Interviewer: A histidine begins the short tail of our target, a GRAM domain-containing protein from Eubacteriales. The target reads: MKDAFIASLFHEGVLGGAIYLQSDKVLYRTNKSQLERKYRNLEMPYYRIKRVETGWAFCFPTVTLVMKGGPSYKFIIFNRRRFLTRFQTLKHPPY

The starting nanobody, numbered sequentially, reads: QVQLVESGGGLVQPGRSLRLSCAASGYIFSFYTIAWYRQAPGKQRELVASILGGDTTNYADSVKGRFTISRDNGKNTVYLQMNSLKPEDTAVYYCNVRILEYWGQGTQVTVSS

Computed backbone of the complex, before any changes:
């Protein structure tokens, strides 16, 4: 699936899961059963995302989705270049 | 960190041309979408042109055929060639790295007799 990415969320530790880039939103899913329901299936519509920040956690590439209110969400995404390429097209489609 | 500096604005007569430059400092990735916006007094800021990492370009209907966006990755610079300028093109022009929300300070373009 070209719009799916192995991704780990920073939320009280590092939580393995996946990000799916859908037409209207970024979706993070994890099957960690001990998490709050919100973080098992986290939806981040593009219109709610203010900007992206990139960085590193040791040698692991990170992407932070800065939201227009509420908390920001920081992820480890190993294939960060492919993620950012698809993300910017979906958030800002050519007319 | 990416910092953007616009240049090339000025006062010109209708029908003339200007070339705006947006120079990046720090690291810049050739795959980020770079856009030019403009804001006239009393109006909302509007998208003028964008250039994707694969050099696909997009233009607002009001500037198609007159404006050309281009990128020189070797110089970390994006250009807006503005031909056949009209008084309606008078605005402050800003460049922007869209998903990072990096903005320049803007450059004034005034088209007047």
């Amino acid at each position: 699936m070209k719009d799916a990415f192995i991704a780990s969320l920073f939320h009280e530790g590092v939580l393995g899961g996946a990000i799916y880039l859908q037409s209207d939103k970024v979706l993070y899913r994890t099957n960690k059963s001990q998490l709050e329901r919100k973080y098992r299936n986290l939806e981040m519509p593009y219109y709610r995302i203010k900007r992206v920040e990139t960085g590193w956690a040791f040698c692991f590439p990170t992407v932070t989705l800065v939201m227009k209110g509420g908390p920001s969400y920081k992820f480890i995404i190993f294939n960060r270049r492919r993620f950012l390429t698809r993300f910017q097209t979906l958030k800002h489609p050519p007319y | 960190q990416v910092q953007l500096v616009e240049s090339g604005g000025g006062l010109v007569q209708p029908g003339r041309s200007l070339r705006l430059s947006c120079a990046a400092s720090g690291y810049i990735f050739s795959f980020y979408t770079i856009a030019w916006y403009r804001q006239a007094p009393g109006k909302q800021r509007e998208l003028v042109a964008s250039i994707l990492g694969g050099d696909t370009t997009n233009y607002a209907d009001s500037v198609k055929g007159r404006f050309t966006i281009s990128r020189d990755n070797g110089k970390n610079t994006v250009y807006l060639q503005m031909n056949s300028l009209k008084p309606e093109d008078t605005a402050v022009y800003y460049c922007n790295v869209r998903i990072l929300e990096y903005w320049g300070q803007g450059t004034q373009v005034t088209v007047s007799s």

Where do they meet?

Designer: That histidine, H92, and the tail through Y95 form part of the site, along with a helix and a strand. The nanobody's CDR1 lies against the helix, CDR2 meets the tail, and CDR3 reaches the strand, the helix and H92. All structures and binding effects here are computed predictions, not measurements.

Interviewer: Each mutant is compared with the incumbent, the best design so far. What does L100V in CDR3 do?

Designer: It is predicted to be neutral, so the start remains the incumbent. Leucine rests on target V52, while the shorter valine only grazes R51 and V52. Gains and losses elsewhere may cancel: binder F29 reaches target T54, for example, but binder R98 loses its hydrogen bond to H92.

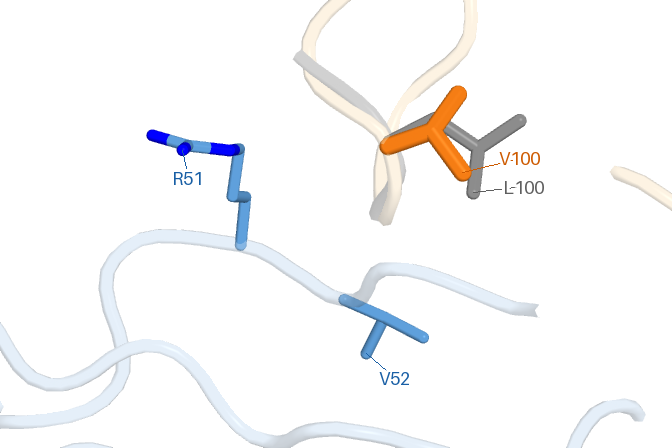
L100V beside target R51 and V52, with the old side chain gray, the new one orange and target residues blue. These views use one predicted model apiece and draw its polar contacts as dashes; some don't hold up in repeat predictions, and the text doesn't count them.

Interviewer: And its neighbor, with I99L?

Designer: Predicted affinity decreases sharply, and no reliable complex emerges. Binder I99 pairs its backbone with target V52 and nestles against V52, F87 and Q88, between strand and helix. Leucine is equally greasy but branches farther from the backbone, so shape probably matters.

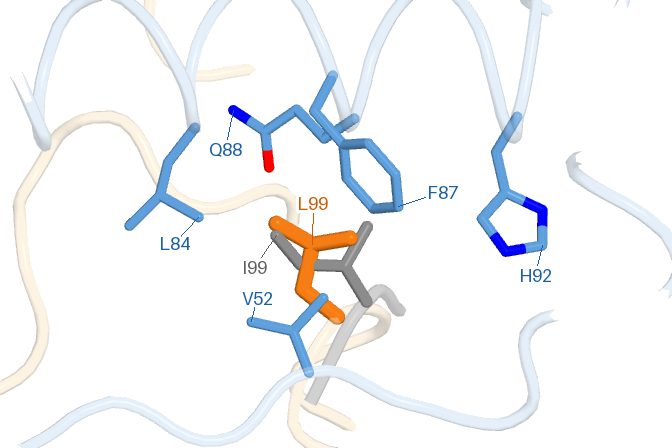
I99L with target V52, F87 and Q88.

Interviewer: What about T33E/I99L?

Designer: It ranks far lower, again without a convincing pose. T33 in CDR1 normally hydrogen-bonds through its backbone to target Q88. Since I99L alone does similar damage, we learn little about the glutamate.

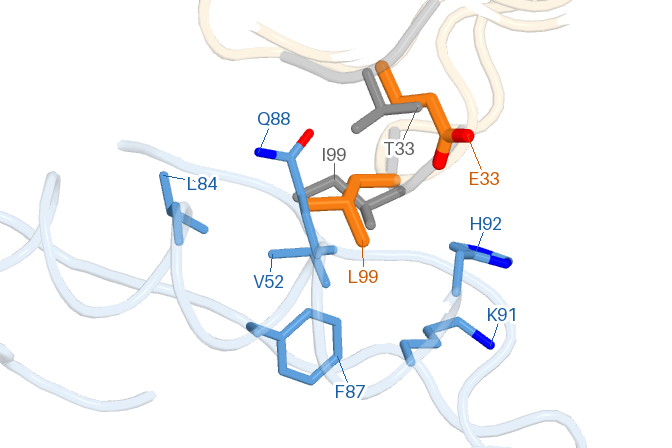
T33E/I99L with target V52, F87, Q88 and H92.

Interviewer: How does S30G/Y59W fare?

Designer: It is predicted to bind better and becomes the incumbent. Position 30 in CDR1 has no lasting target contact before or after, and in CDR2 the tryptophan gives up tyrosine's faint touch on target Y95. However, binder T57 now lies against target P94 and pairs its backbone with Y95. The benefit may be indirect, and neither change can be credited alone.

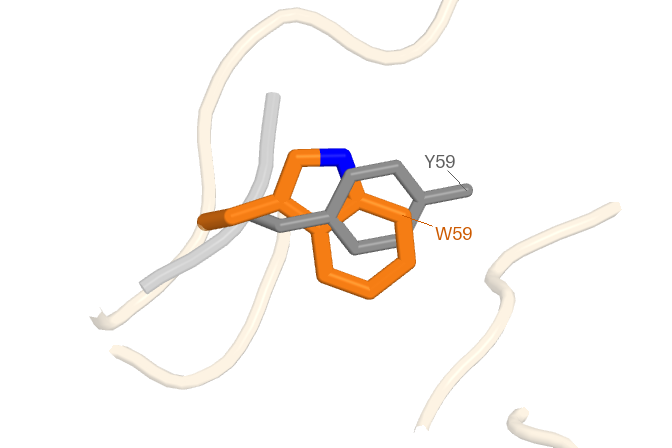
Y59W, with no target residue close enough to be drawn.

Interviewer: What happens with E101Q in CDR3?

Designer: It is predicted to be strongly deleterious, leaving the placement uncertain. Binder E101 lies against target R51. Glutamine keeps roughly the size but drops the negative charge, which suggests that attraction to the arginine matters.

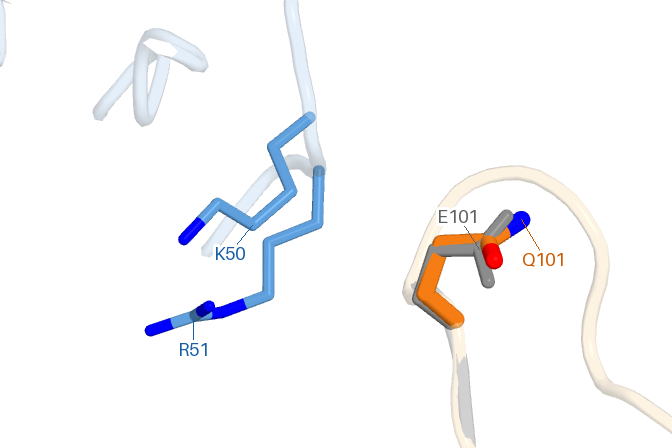
E101Q laid onto the earlier design's pose, near target K50 and R51.

Interviewer: And L52S/T57Y, both in CDR2?

Designer: That mutant ranks lower. Serine loses leucine's light touch on target Q88 and T89, and tyrosine loses threonine's packing on P94 and backbone pairing with Y95. Binder N58 gains a hydrogen bond to the Y95 backbone, apparently too little to compensate. Either change could be responsible.

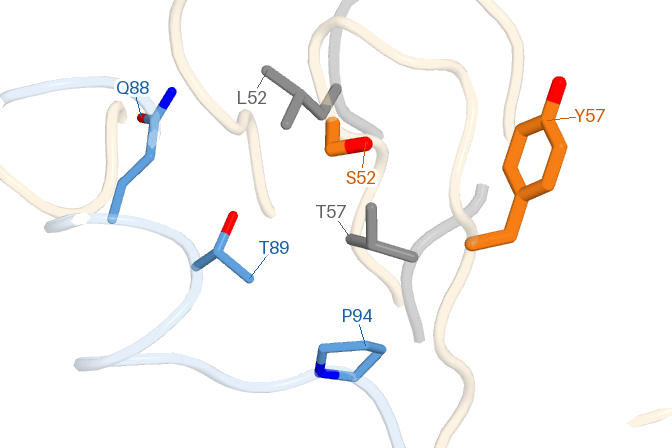
L52S/T57Y with target Q88, T89 and P94.

Interviewer: What does I99M do?

Designer: It is predicted to bind much worse, with no dependable pose. Methionine is hydrophobic but unbranched and flexible, so it may not reproduce isoleucine's compact fit against target V52 and F87.

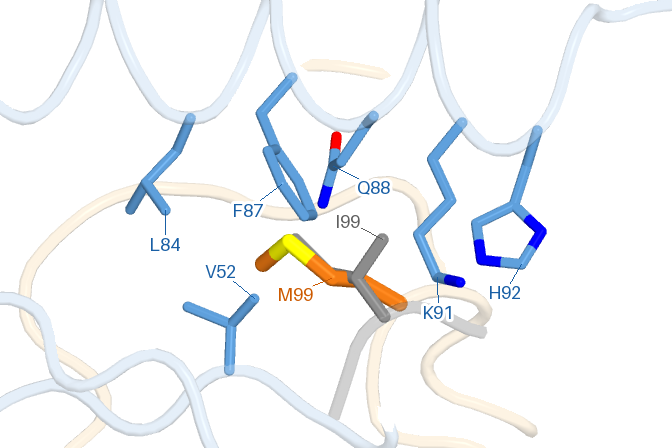
I99M with target V52, F87 and Q88.

Interviewer: And a smaller side chain, I99A?

Designer: Predicted affinity again falls steeply, and the pose is unresolved. Alanine could still make the backbone bond to target V52, but would leave the space beside F87 largely empty. With leucine and methionine, this points to a need for both bulk and shape.

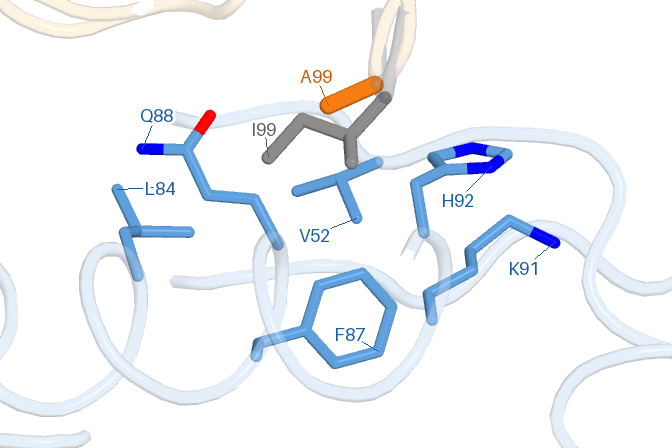
I99A laid onto the earlier design's pose, near target V52, F87 and Q88.

Interviewer: How about R98N in CDR3?

Designer: It is predicted to be very harmful, and no credible complex forms. Binder R98 both lies against target H92 and hydrogen-bonds to it. Asparagine can form hydrogen bonds too, but probably lacks the reach and the broad, flat tip.

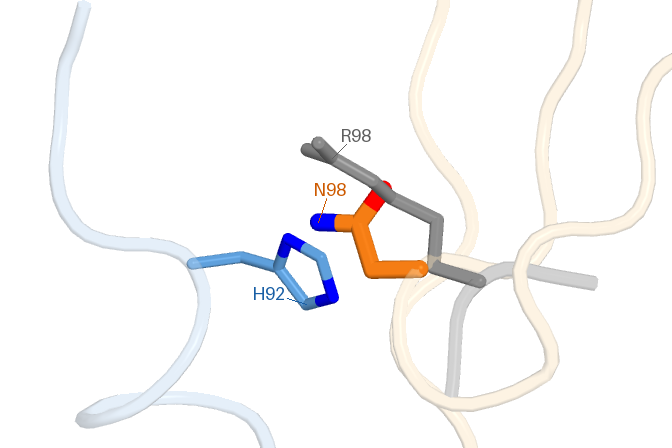
R98N with target H92.

Interviewer: What does L100V do on the present incumbent?

Designer: This time it ranks far lower, with no trustworthy pose. Leucine rests on target V52 here, as in the start, so the contacts don't explain the difference. Tolerance may depend on the rest of the binder, or the predicted pose may simply be fragile.

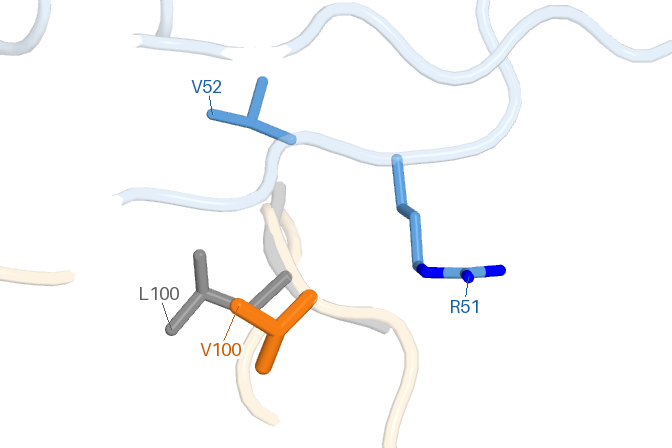
L100V laid onto the earlier design's pose, near target R51 and V52.

Interviewer: And R98Q/E101P?

Designer: The pair is predicted to be highly deleterious, without a settled binding mode. It removes the arginine that meets target H92 and the glutamate beside target R51, while proline also restricts the backbone. Their shares cannot be separated.

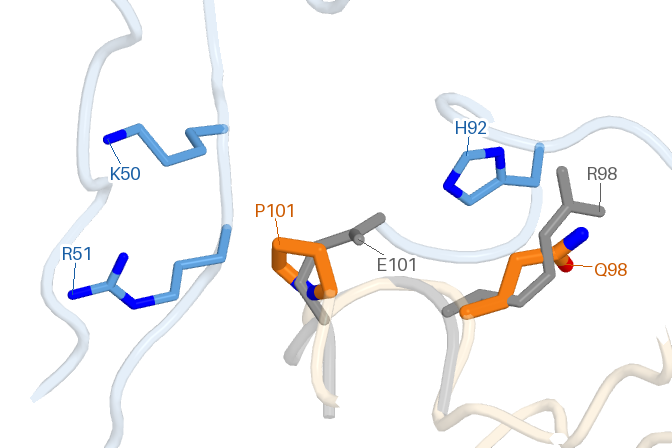
R98Q/E101P laid onto the earlier design's pose, near target K50, R51 and H92.

Interviewer: Back in CDR1, what about T33Q?

Designer: Predicted affinity increases, and this becomes the incumbent. Threonine bonds to target Q88 through both backbone and side chain. Glutamine keeps the backbone bond and trades the other for one to the backbone of H92. Its extra length seems to let one residue hold both helix and tail.

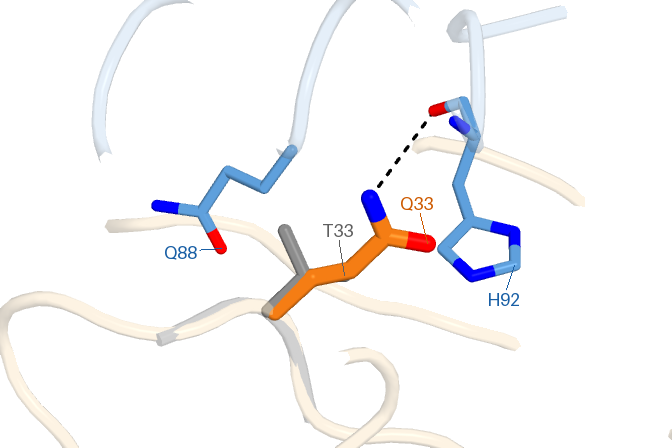
T33Q with target Q88 and H92.

Interviewer: And Y32R next door?

Designer: It is predicted to bind far worse, and its placement becomes unreliable. Binder Y32 only brushes target T54, L84 and Q88, so lost contacts hardly account for that. The ring may support CDR1, or a positive charge may be unwelcome there.

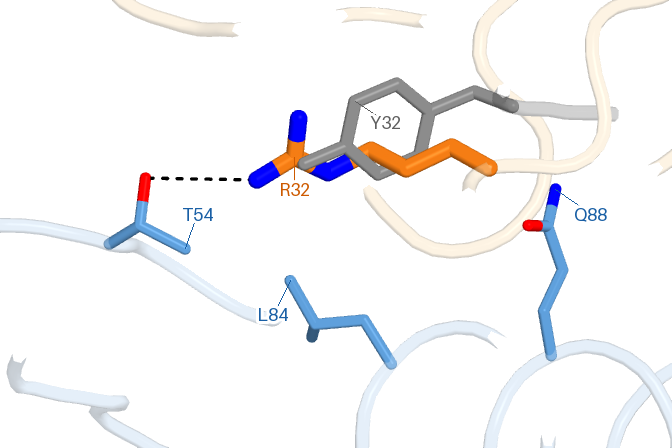
Y32R with target T54, L84 and Q88.

Interviewer: What of Y32V/L100R?

Designer: It ranks much lower, with no clear pose. Both original residues touch the target only lightly in this incumbent, L100 at R51 and V52. Losing the ring or bringing an arginine near target R51 could each be costly.

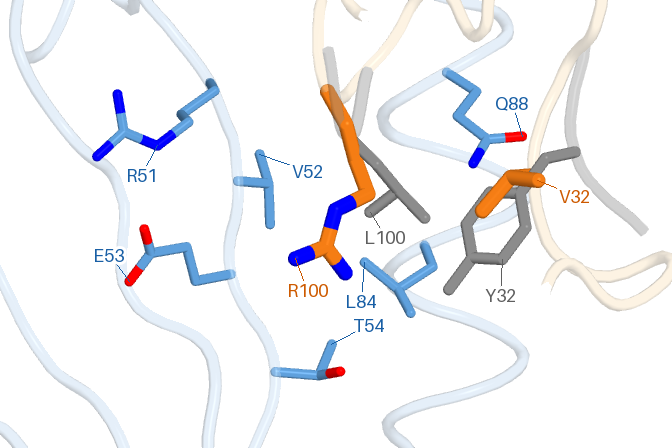
Y32V/L100R with target R51, V52, T54 and L84.

Interviewer: How does N58Q in CDR2 come out?

Designer: It is predicted to be beneficial and takes over as incumbent. Asparagine only skims target P93, P94 and Y95. Glutamine, one carbon longer, hydrogen-bonds to the P93 backbone and lies against Y95, which binder W59 now also meets. Proline offers a backbone carbonyl but no NH, so a donor with enough reach plausibly suits this tail.

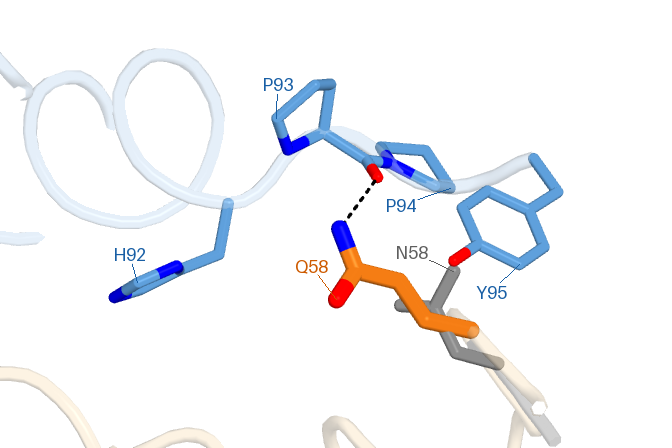
N58Q with target P93, P94 and Y95.

Interviewer: And L100Q?

Designer: It is predicted to be harmful, so the incumbent stays. Glutamine grazes target R51 and V52 as leucine does, plus T54, but binder Q33 loses its bond to the H92 backbone. Position 100 may influence how the whole binder sits.

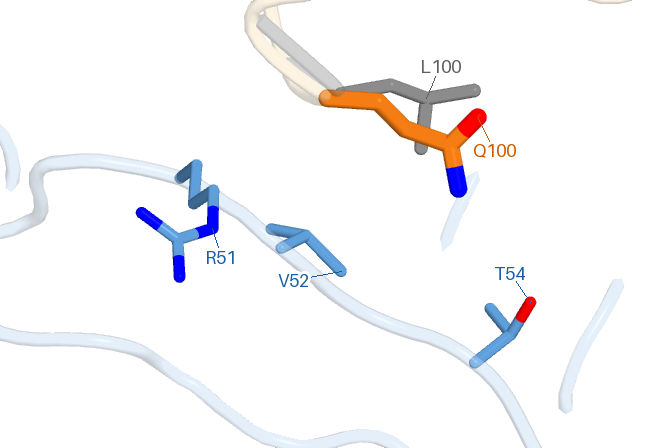
L100Q with target R51, V52 and T54.

Interviewer: What about F31W in CDR1?

Designer: Predicted affinity decreases. Phenylalanine lies along the target helix on R81, L84 and T85. Tryptophan keeps R81, L84 and the backbone bond to Q88 but loses T85, so the larger ring seems to fit less closely.

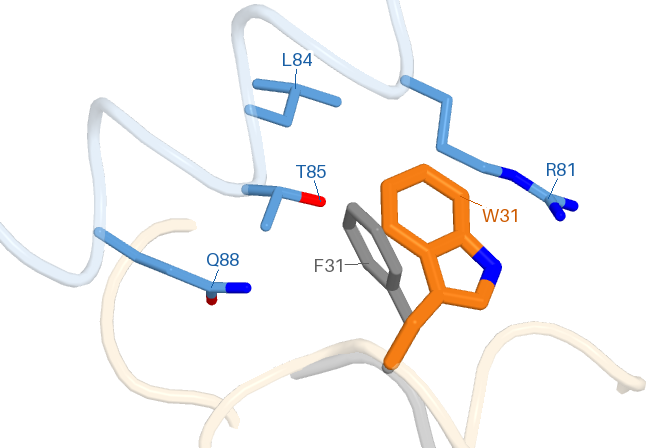
F31W with target R81, L84, T85 and Q88.

Interviewer: And I99K/E101A?

Designer: It ranks far lower and yields no believable complex. Lysine brings charge to the hydrophobic spot by target V52 and F87, and alanine removes the charge facing R51. Either might suffice, given the other changes at these positions.

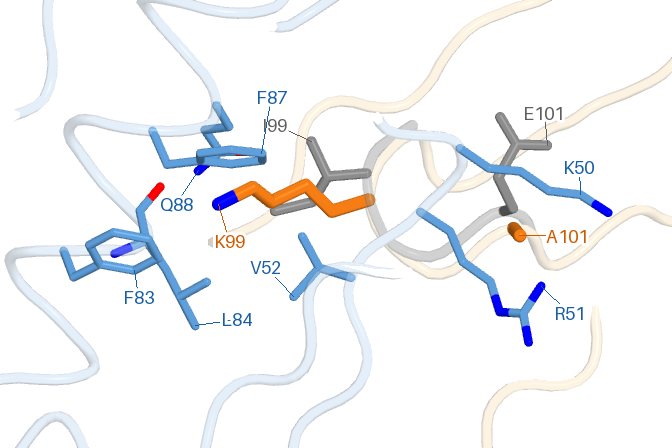
I99K/E101A laid onto the earlier design's pose, near target R51, V52 and F87.

Interviewer: Which design comes out best overall?

Designer: The one carrying S30G/T33Q/N58Q/Y59W, which has a confidently modelled interface and is predicted to bind far better than the start. It reads: QVQLVESGGGLVQPGRSLRLSCAASGYIFGFYQIAWYRQAPGKQRELVASILGGDTTQWADSVKGRFTISRDNGKNTVYLQMNSLKPEDTAVYYCNVRILEYWGQGTQVTVSS

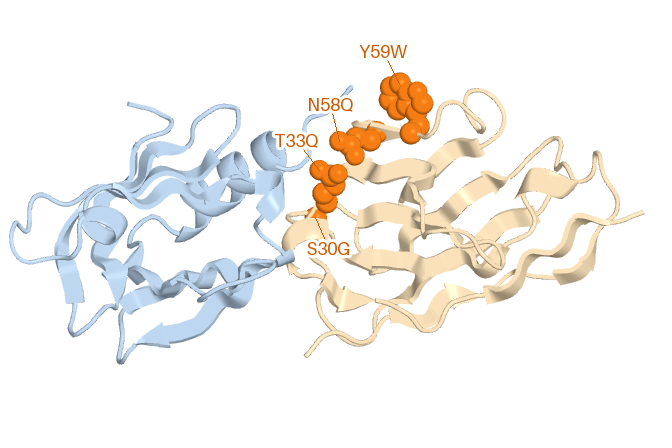
The final complex, with the target pale blue, the binder pale orange and side chains that differ from the start as orange spheres.

Interviewer: So what does this target want from a binder?

Designer: The predictions favor a preserved CDR3: isoleucine at 99 between target V52 and F87, arginine at 98 on H92, and negatively charged glutamate at 101 beside R51. In CDR1 they favor phenylalanine at 31 on the helix and tyrosine kept at 32. The room for improvement lies at the target's tail, where glutamines at binder positions 33 and 58 reach the backbone of H92 and P93, accompanied by T57 on P94 and W59 on Y95. They argue against reshaping position 99, neutralizing 101, shortening 98 or enlarging 31, and against assuming that lightly touching residues such as Y32 and L100 are free to change.